# Substitutions in a minibinder for a Yippee domain protein

The target is a Yippee domain-containing protein from the Paniceae grasses. Its binding site consists mostly of loops, with some strand surface, and mixes hydrophobic patches with charged side chains.

Target sequence: MQFSKDFNDGGCLRSSEKKRQPNKERQRPSSSPVRPPSAAACLLPSPAPLSIDPSTVGRLSRRMGLLFVQVLPRGNGDPGSPAATVLQCRRCRLDAASMGAILSREFQGRIGRGYLFDRVVNITLGPNEDREFTTGPHIVNDIYCICCQEIIGWRYEKAYEESQKYKEGKFILERALMCKAP

The starting minibinder has 67 residues, with an N-terminal loop and two helices: MFKFRFKGLSREQIIRLLKQRLKGLRRNIKRLKKKVKEGKASKREKKRLEFQIEQYKVTKKELKKWQ

All structures and binding outcomes here are computed, not measured.

## Lys47 to Arg

Q: What happens when Lys47, in the binder's second helix, becomes Arg?

A: The mutant is more likely to bind than the starting design, by the model. Lys47 has no stable partner, whereas Arg hydrogen-bonds to the backbone of target Asn128, perhaps thanks to its longer reach. The binder also repositions, bringing its Leu17 against target Cys147. Arg47 is carried forward.

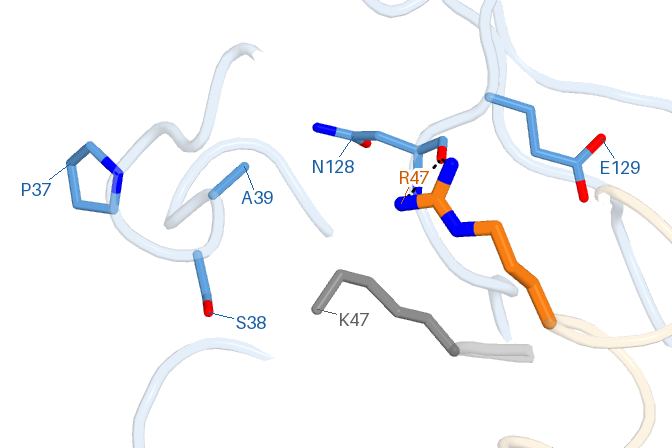
Lys47 to Arg near target Asn128 and Glu129, with the old side chain gray, the new one orange and target residues blue. Only one of the repeated predictions is pictured each time, with dashes for its possible hydrogen bonds; the discussion ignores those that don't recur across predictions.

## Met1 to Phe

Q: Does Phe suit the binder's N-terminus in place of Met1?

A: The model finds this mutant less likely to bind than the best design so far. Met grazes target Gly65, and Phe only brushes Met64 and Gly65. The binder moves, but these faint contacts don't explain the decline. Met1 stays.

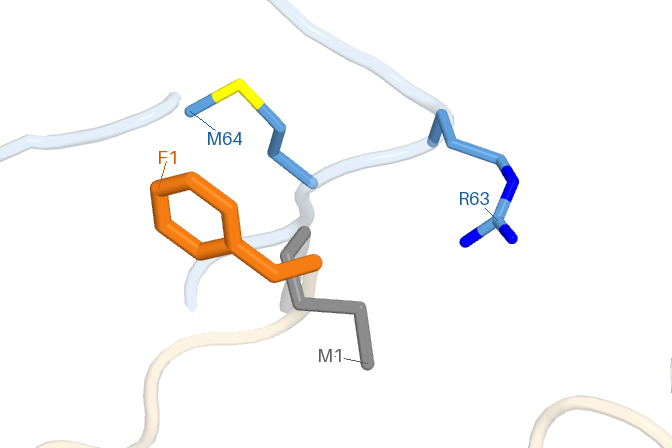
Met1 to Phe beside target Arg63 and Met64.

## Phe2 to Ala

Q: What if the binder's next loop residue, Phe2, shrinks to Ala?

A: Predicted binding is about as likely as before. The ring only skims target Gly65 and Thr124, and Ala makes no lasting contact, so there seems to be little to lose. Phe2 stays.

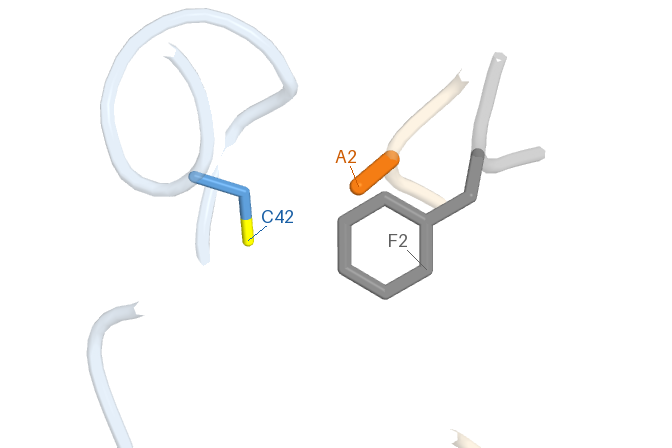
Phe2 to Ala, shown with target Cys42.

## Leu17 to Phe

Q: How does the binder fare with Leu17, in its first helix, changed to Phe?

A: It is far more likely to bind, by the model. Leu rests against target Cys147 alone, while Phe reaches Val69, Leu94, Ile146 and Cys147. The larger ring probably fills this hydrophobic patch more completely.

As the binder resettles, its Lys7 gains backbone hydrogen bonds with target Val69 and Val71, although its Arg48 loses a salt bridge to target Asp142. Phe17 is carried forward.

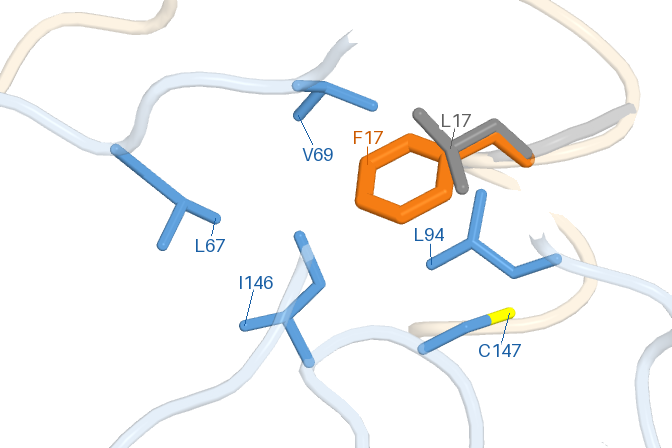
Leu17 to Phe among target Val69, Leu94, Ile146 and Cys147.

## Arg5 to Leu

Q: What does swapping Arg5 for Leu do in the binder's loop?

A: The modelled chance of binding hardly moves. Both side chains lie against target Phe68, and Leu adds Leu66. Backbone hydrogen bonds to target Leu67 and Val69 persist, and may matter more than the side chain. Arg5 is retained.

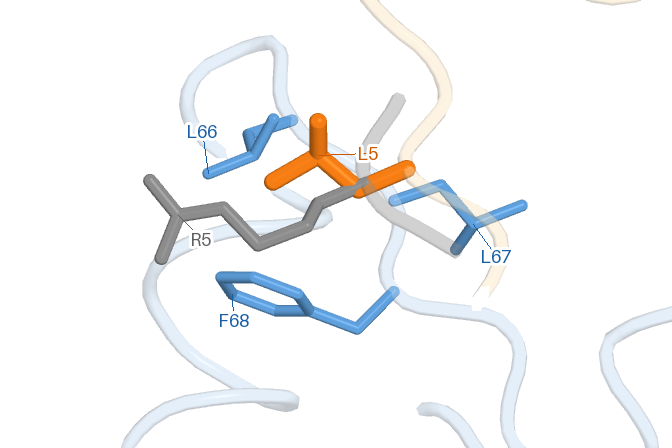
Arg5 to Leu alongside target Leu66, Leu67 and Phe68.

## Lys7 to Gln

Q: Does it matter if the binder's loop residue Lys7 becomes neutral Gln?

A: By the model, the mutant is about equally likely to bind. Gln gives up contact with target Phe68 but keeps Gln70 and the backbone bonds to Val69 and Val71, which require no charge. Lys7 remains.

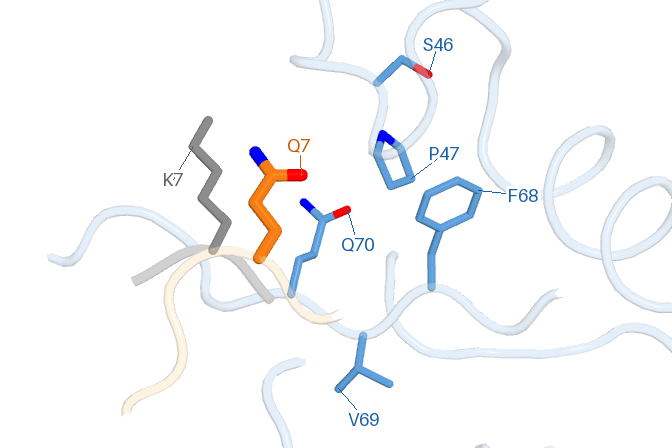
Lys7 to Gln near target Phe68, Val69 and Gln70.

## Leu25 to Ser

Q: What follows from replacing Leu25, in the binder's first helix, with Ser?

A: Binding becomes more likely, according to the model. Leu presses against target Gln149, which the small, polar Ser scarcely reaches. The binder shifts, and its Arg21 now meets Gln149 and hydrogen-bonds to target Thr124, while some loop contacts are lost. Removing bulk may let Arg21 settle in. Ser25 joins the best design so far.

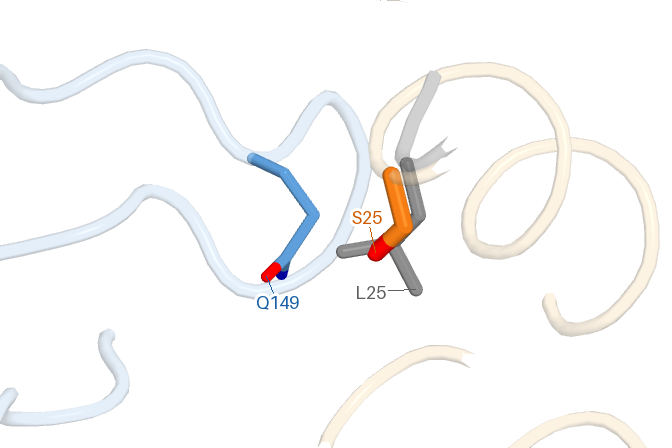
Leu25 to Ser next to target Gln149.

## Lys7 to Gln, with Ser25

Q: Does Lys7 to Gln behave differently once the binder carries Ser25?

A: The predicted likelihood of binding is again about level. Binder position 7 now sits against target Leu50, a contact that the carbon stem of either Lys or Gln could supply. The substitution is not kept.

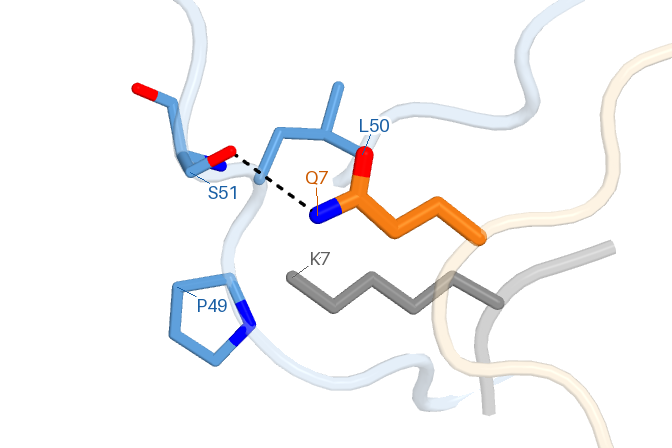
Lys7 to Gln near target Pro49, Leu50 and Ser51.

## Phe2 to Tyr

Q: What about adding a hydroxyl to the binder's loop, with Phe2 to Tyr?

A: The model sees little change in the chance of binding. Either ring lies against target Met64 and Gly65. Binder Arg21 loses its hydrogen bond to target Thr124, apparently at little cost. Phe2 stays.

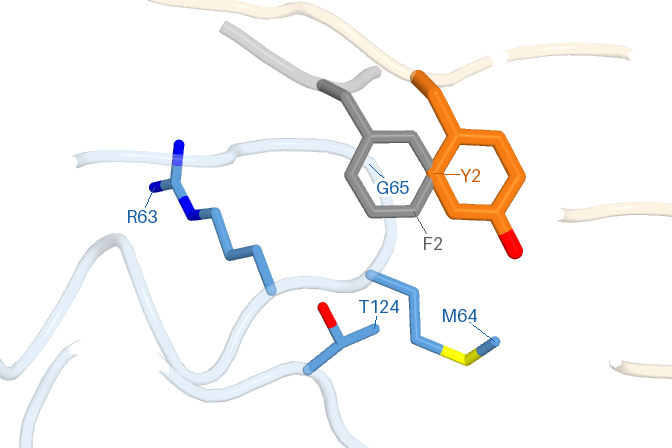
Phe2 to Tyr with target Met64, Gly65 and Thr124.

## Arg21 to Thr

Q: How does Thr do in place of Arg21, in the binder's first helix?

A: This mutant is far less likely to bind, by the model. Arg lies along target Leu67 and Gln149 and hydrogen-bonds to Thr124 and the Ile146 backbone. Thr, probably too short for that job, only grazes Ile146, Cys147 and Gln149. The binder moves and loses contacts on both helices. Arg21 is retained.

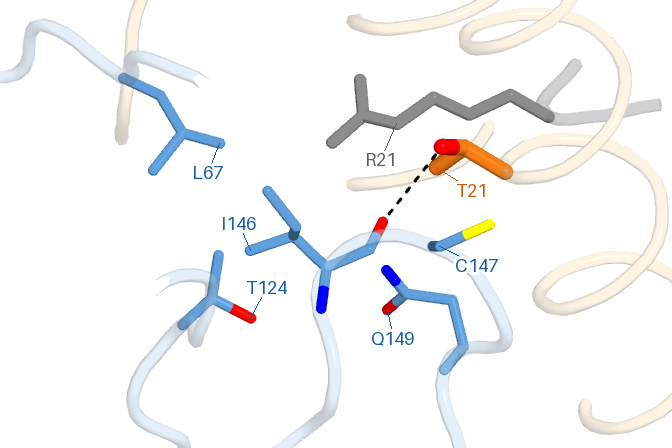
Arg21 to Thr facing target Leu67, Thr124, Ile146 and Gln149.

## Lys7 to Ala

Q: What if Lys7 in the binder's loop is trimmed to Ala?

A: Binding is predicted to be roughly as likely. Contact with target Leu50 fades, and binder Phe2 leaves target Gly65, suggesting that neither contact is essential. Lys7 remains.

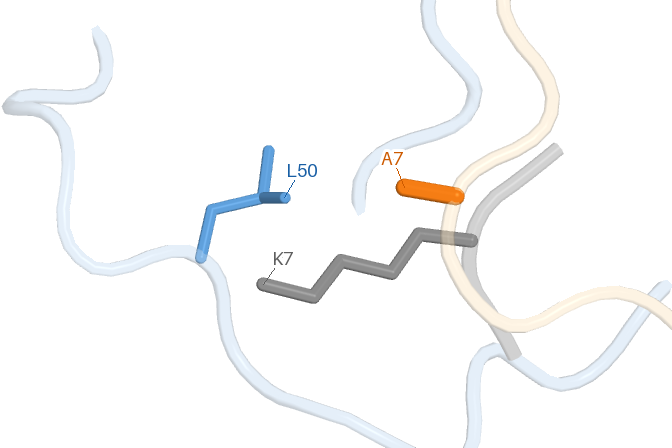
Lys7 to Ala beside target Leu50.

## Arg5 to Ile

Q: How does branched, hydrophobic Ile compare with the binder's Arg5?

A: The two are about equally likely to bind, by the model. Ile loses target Leu66 but keeps Phe68 and the backbone bond to Leu67, again pointing to a mainly backbone role. Arg5 stays.

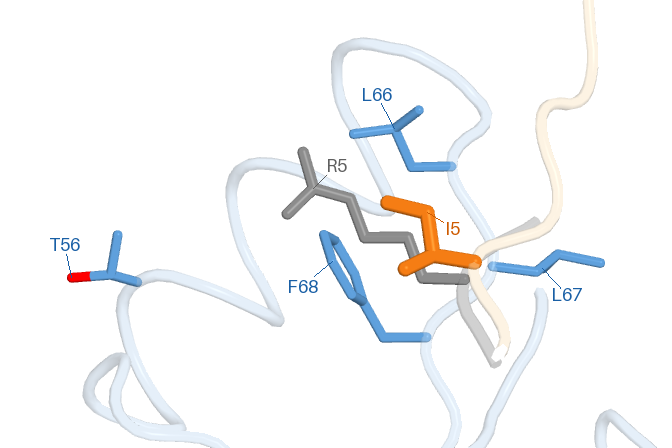
Arg5 to Ile alongside target Leu66, Leu67 and Phe68.

## Arg21 to Lys

Q: What happens when binder Arg21 becomes Lys, which is also positive?

A: The model rates the mutant less likely to bind. Lys keeps the hydrogen bond to target Ile146 and leans on Cys147, but loses Leu67, Thr124 and Gln149. Charge alone seems unable to replace arginine's broad tip, which can donate several hydrogen bonds. Arg21 stays.

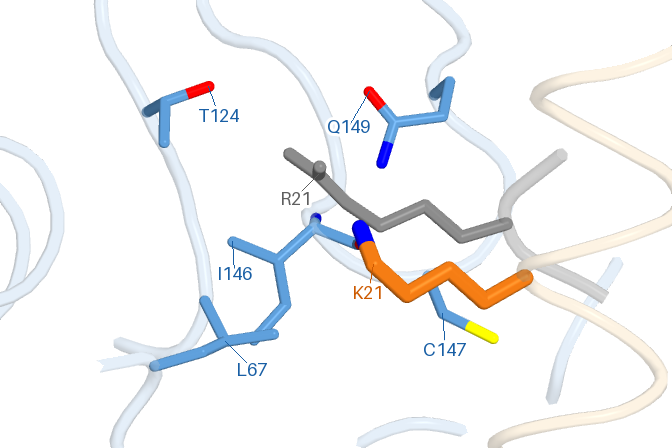
Arg21 to Lys near target Thr124, Ile146 and Cys147.

## Met1 to Ser

Q: Does a small, polar Ser in place of binder Met1 make a difference?

A: The computed chance of binding is essentially unchanged. Like Phe, Ser only brushes target Met64 and Gly65, so the contacts don't reveal why those two mutants differ. Met1 is retained.

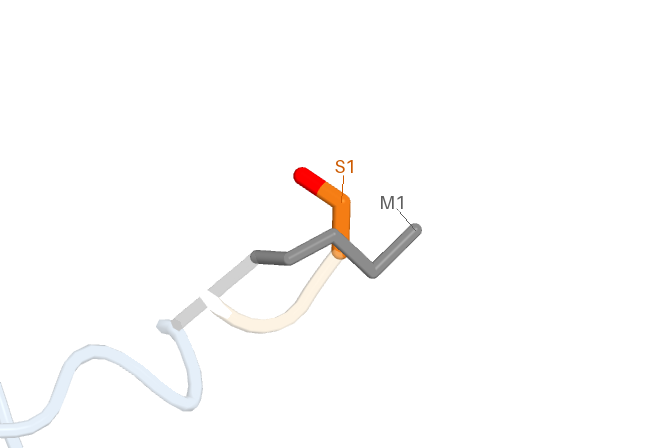
Met1 to Ser, with no target residue close enough to draw.

## Arg21 to Gln

Q: What does uncharged Gln do in place of binder Arg21?

A: It makes binding far less likely, by the model. Like Lys, Gln bonds to the target's Ile146 backbone and touches Cys147, missing arginine's other partners. The binder's loop also loses its hold on target Gly65. Shorter reach and lost charge may both contribute. Arg21 remains.

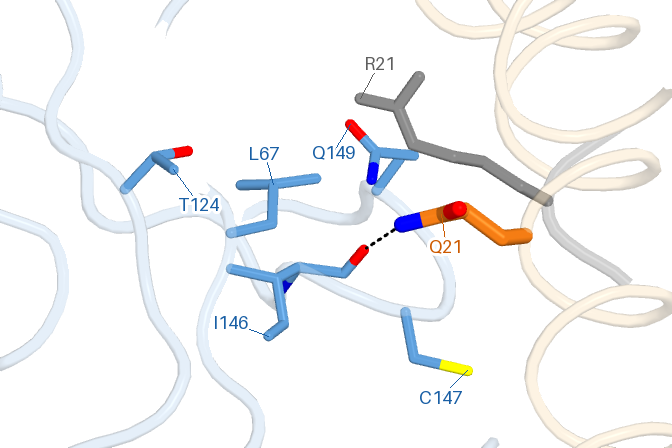
Arg21 to Gln near target Ile146, Cys147 and Gln149.

## Arg48 to Trp

Q: What comes of changing Arg48, in the binder's second helix, to Trp?

A: The mutant is about as likely to bind as the best design so far, the model predicts. Arg forms a salt bridge with target Asp142 and touches Ile151, but sits near positively charged Arg131. Trp instead spreads over target Thr124 through Pro127 and Tyr144. Other contacts come and go as the binder moves, so gains and losses plausibly cancel. Arg48 stays.

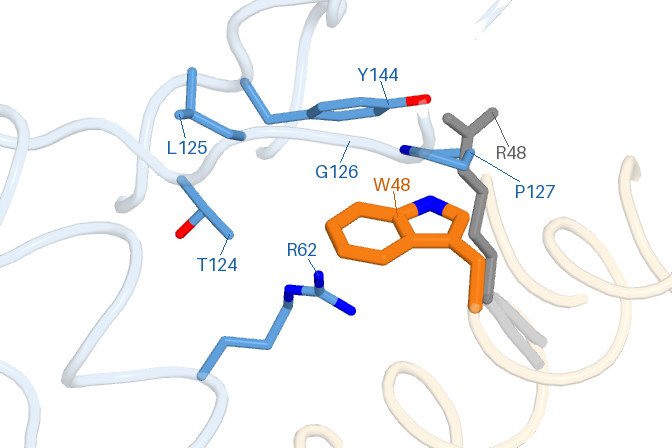
Arg48 to Trp with target Thr124 through Pro127 and Tyr144.

## The final design

The best design overall combines Lys47 to Arg, Leu17 to Phe and Leu25 to Ser. By the model, it is far more likely to bind than the start, and its interface is predicted with confidence.

Final sequence: MFKFRFKGLSREQIIRFLKQRLKGSRRNIKRLKKKVKEGKASKREKRRLEFQIEQYKVTKKELKKWQ

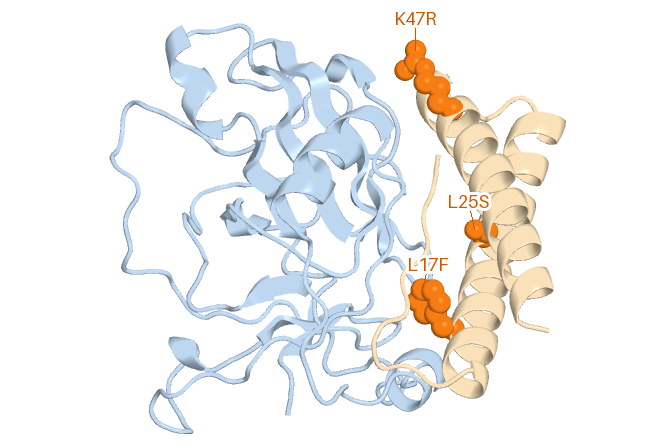
The final complex, with the target pale blue, the binder pale orange and the substituted side chains as orange spheres.

## What this target wants

The predictions favor two anchors on the binder's first helix: Phe17 against the target's hydrophobic patch around Val69, Ile146 and Cys147, and Arg21 reaching target Leu67, Thr124, Ile146 and Gln149. They also prefer small Ser over Leu at binder position 25, and Arg over Lys at 47, although Arg47 has no steady contact in the final complex.

The binder's loop pairs with the target backbone at Gly65 and Leu67, and tolerates the substitutions tried at positions 2, 5 and 7. Binder position 48 accepts either Arg or Trp. The predictions argue against Phe at the binder's N-terminus and against replacing its Arg21 with Lys or, especially, Thr or Gln.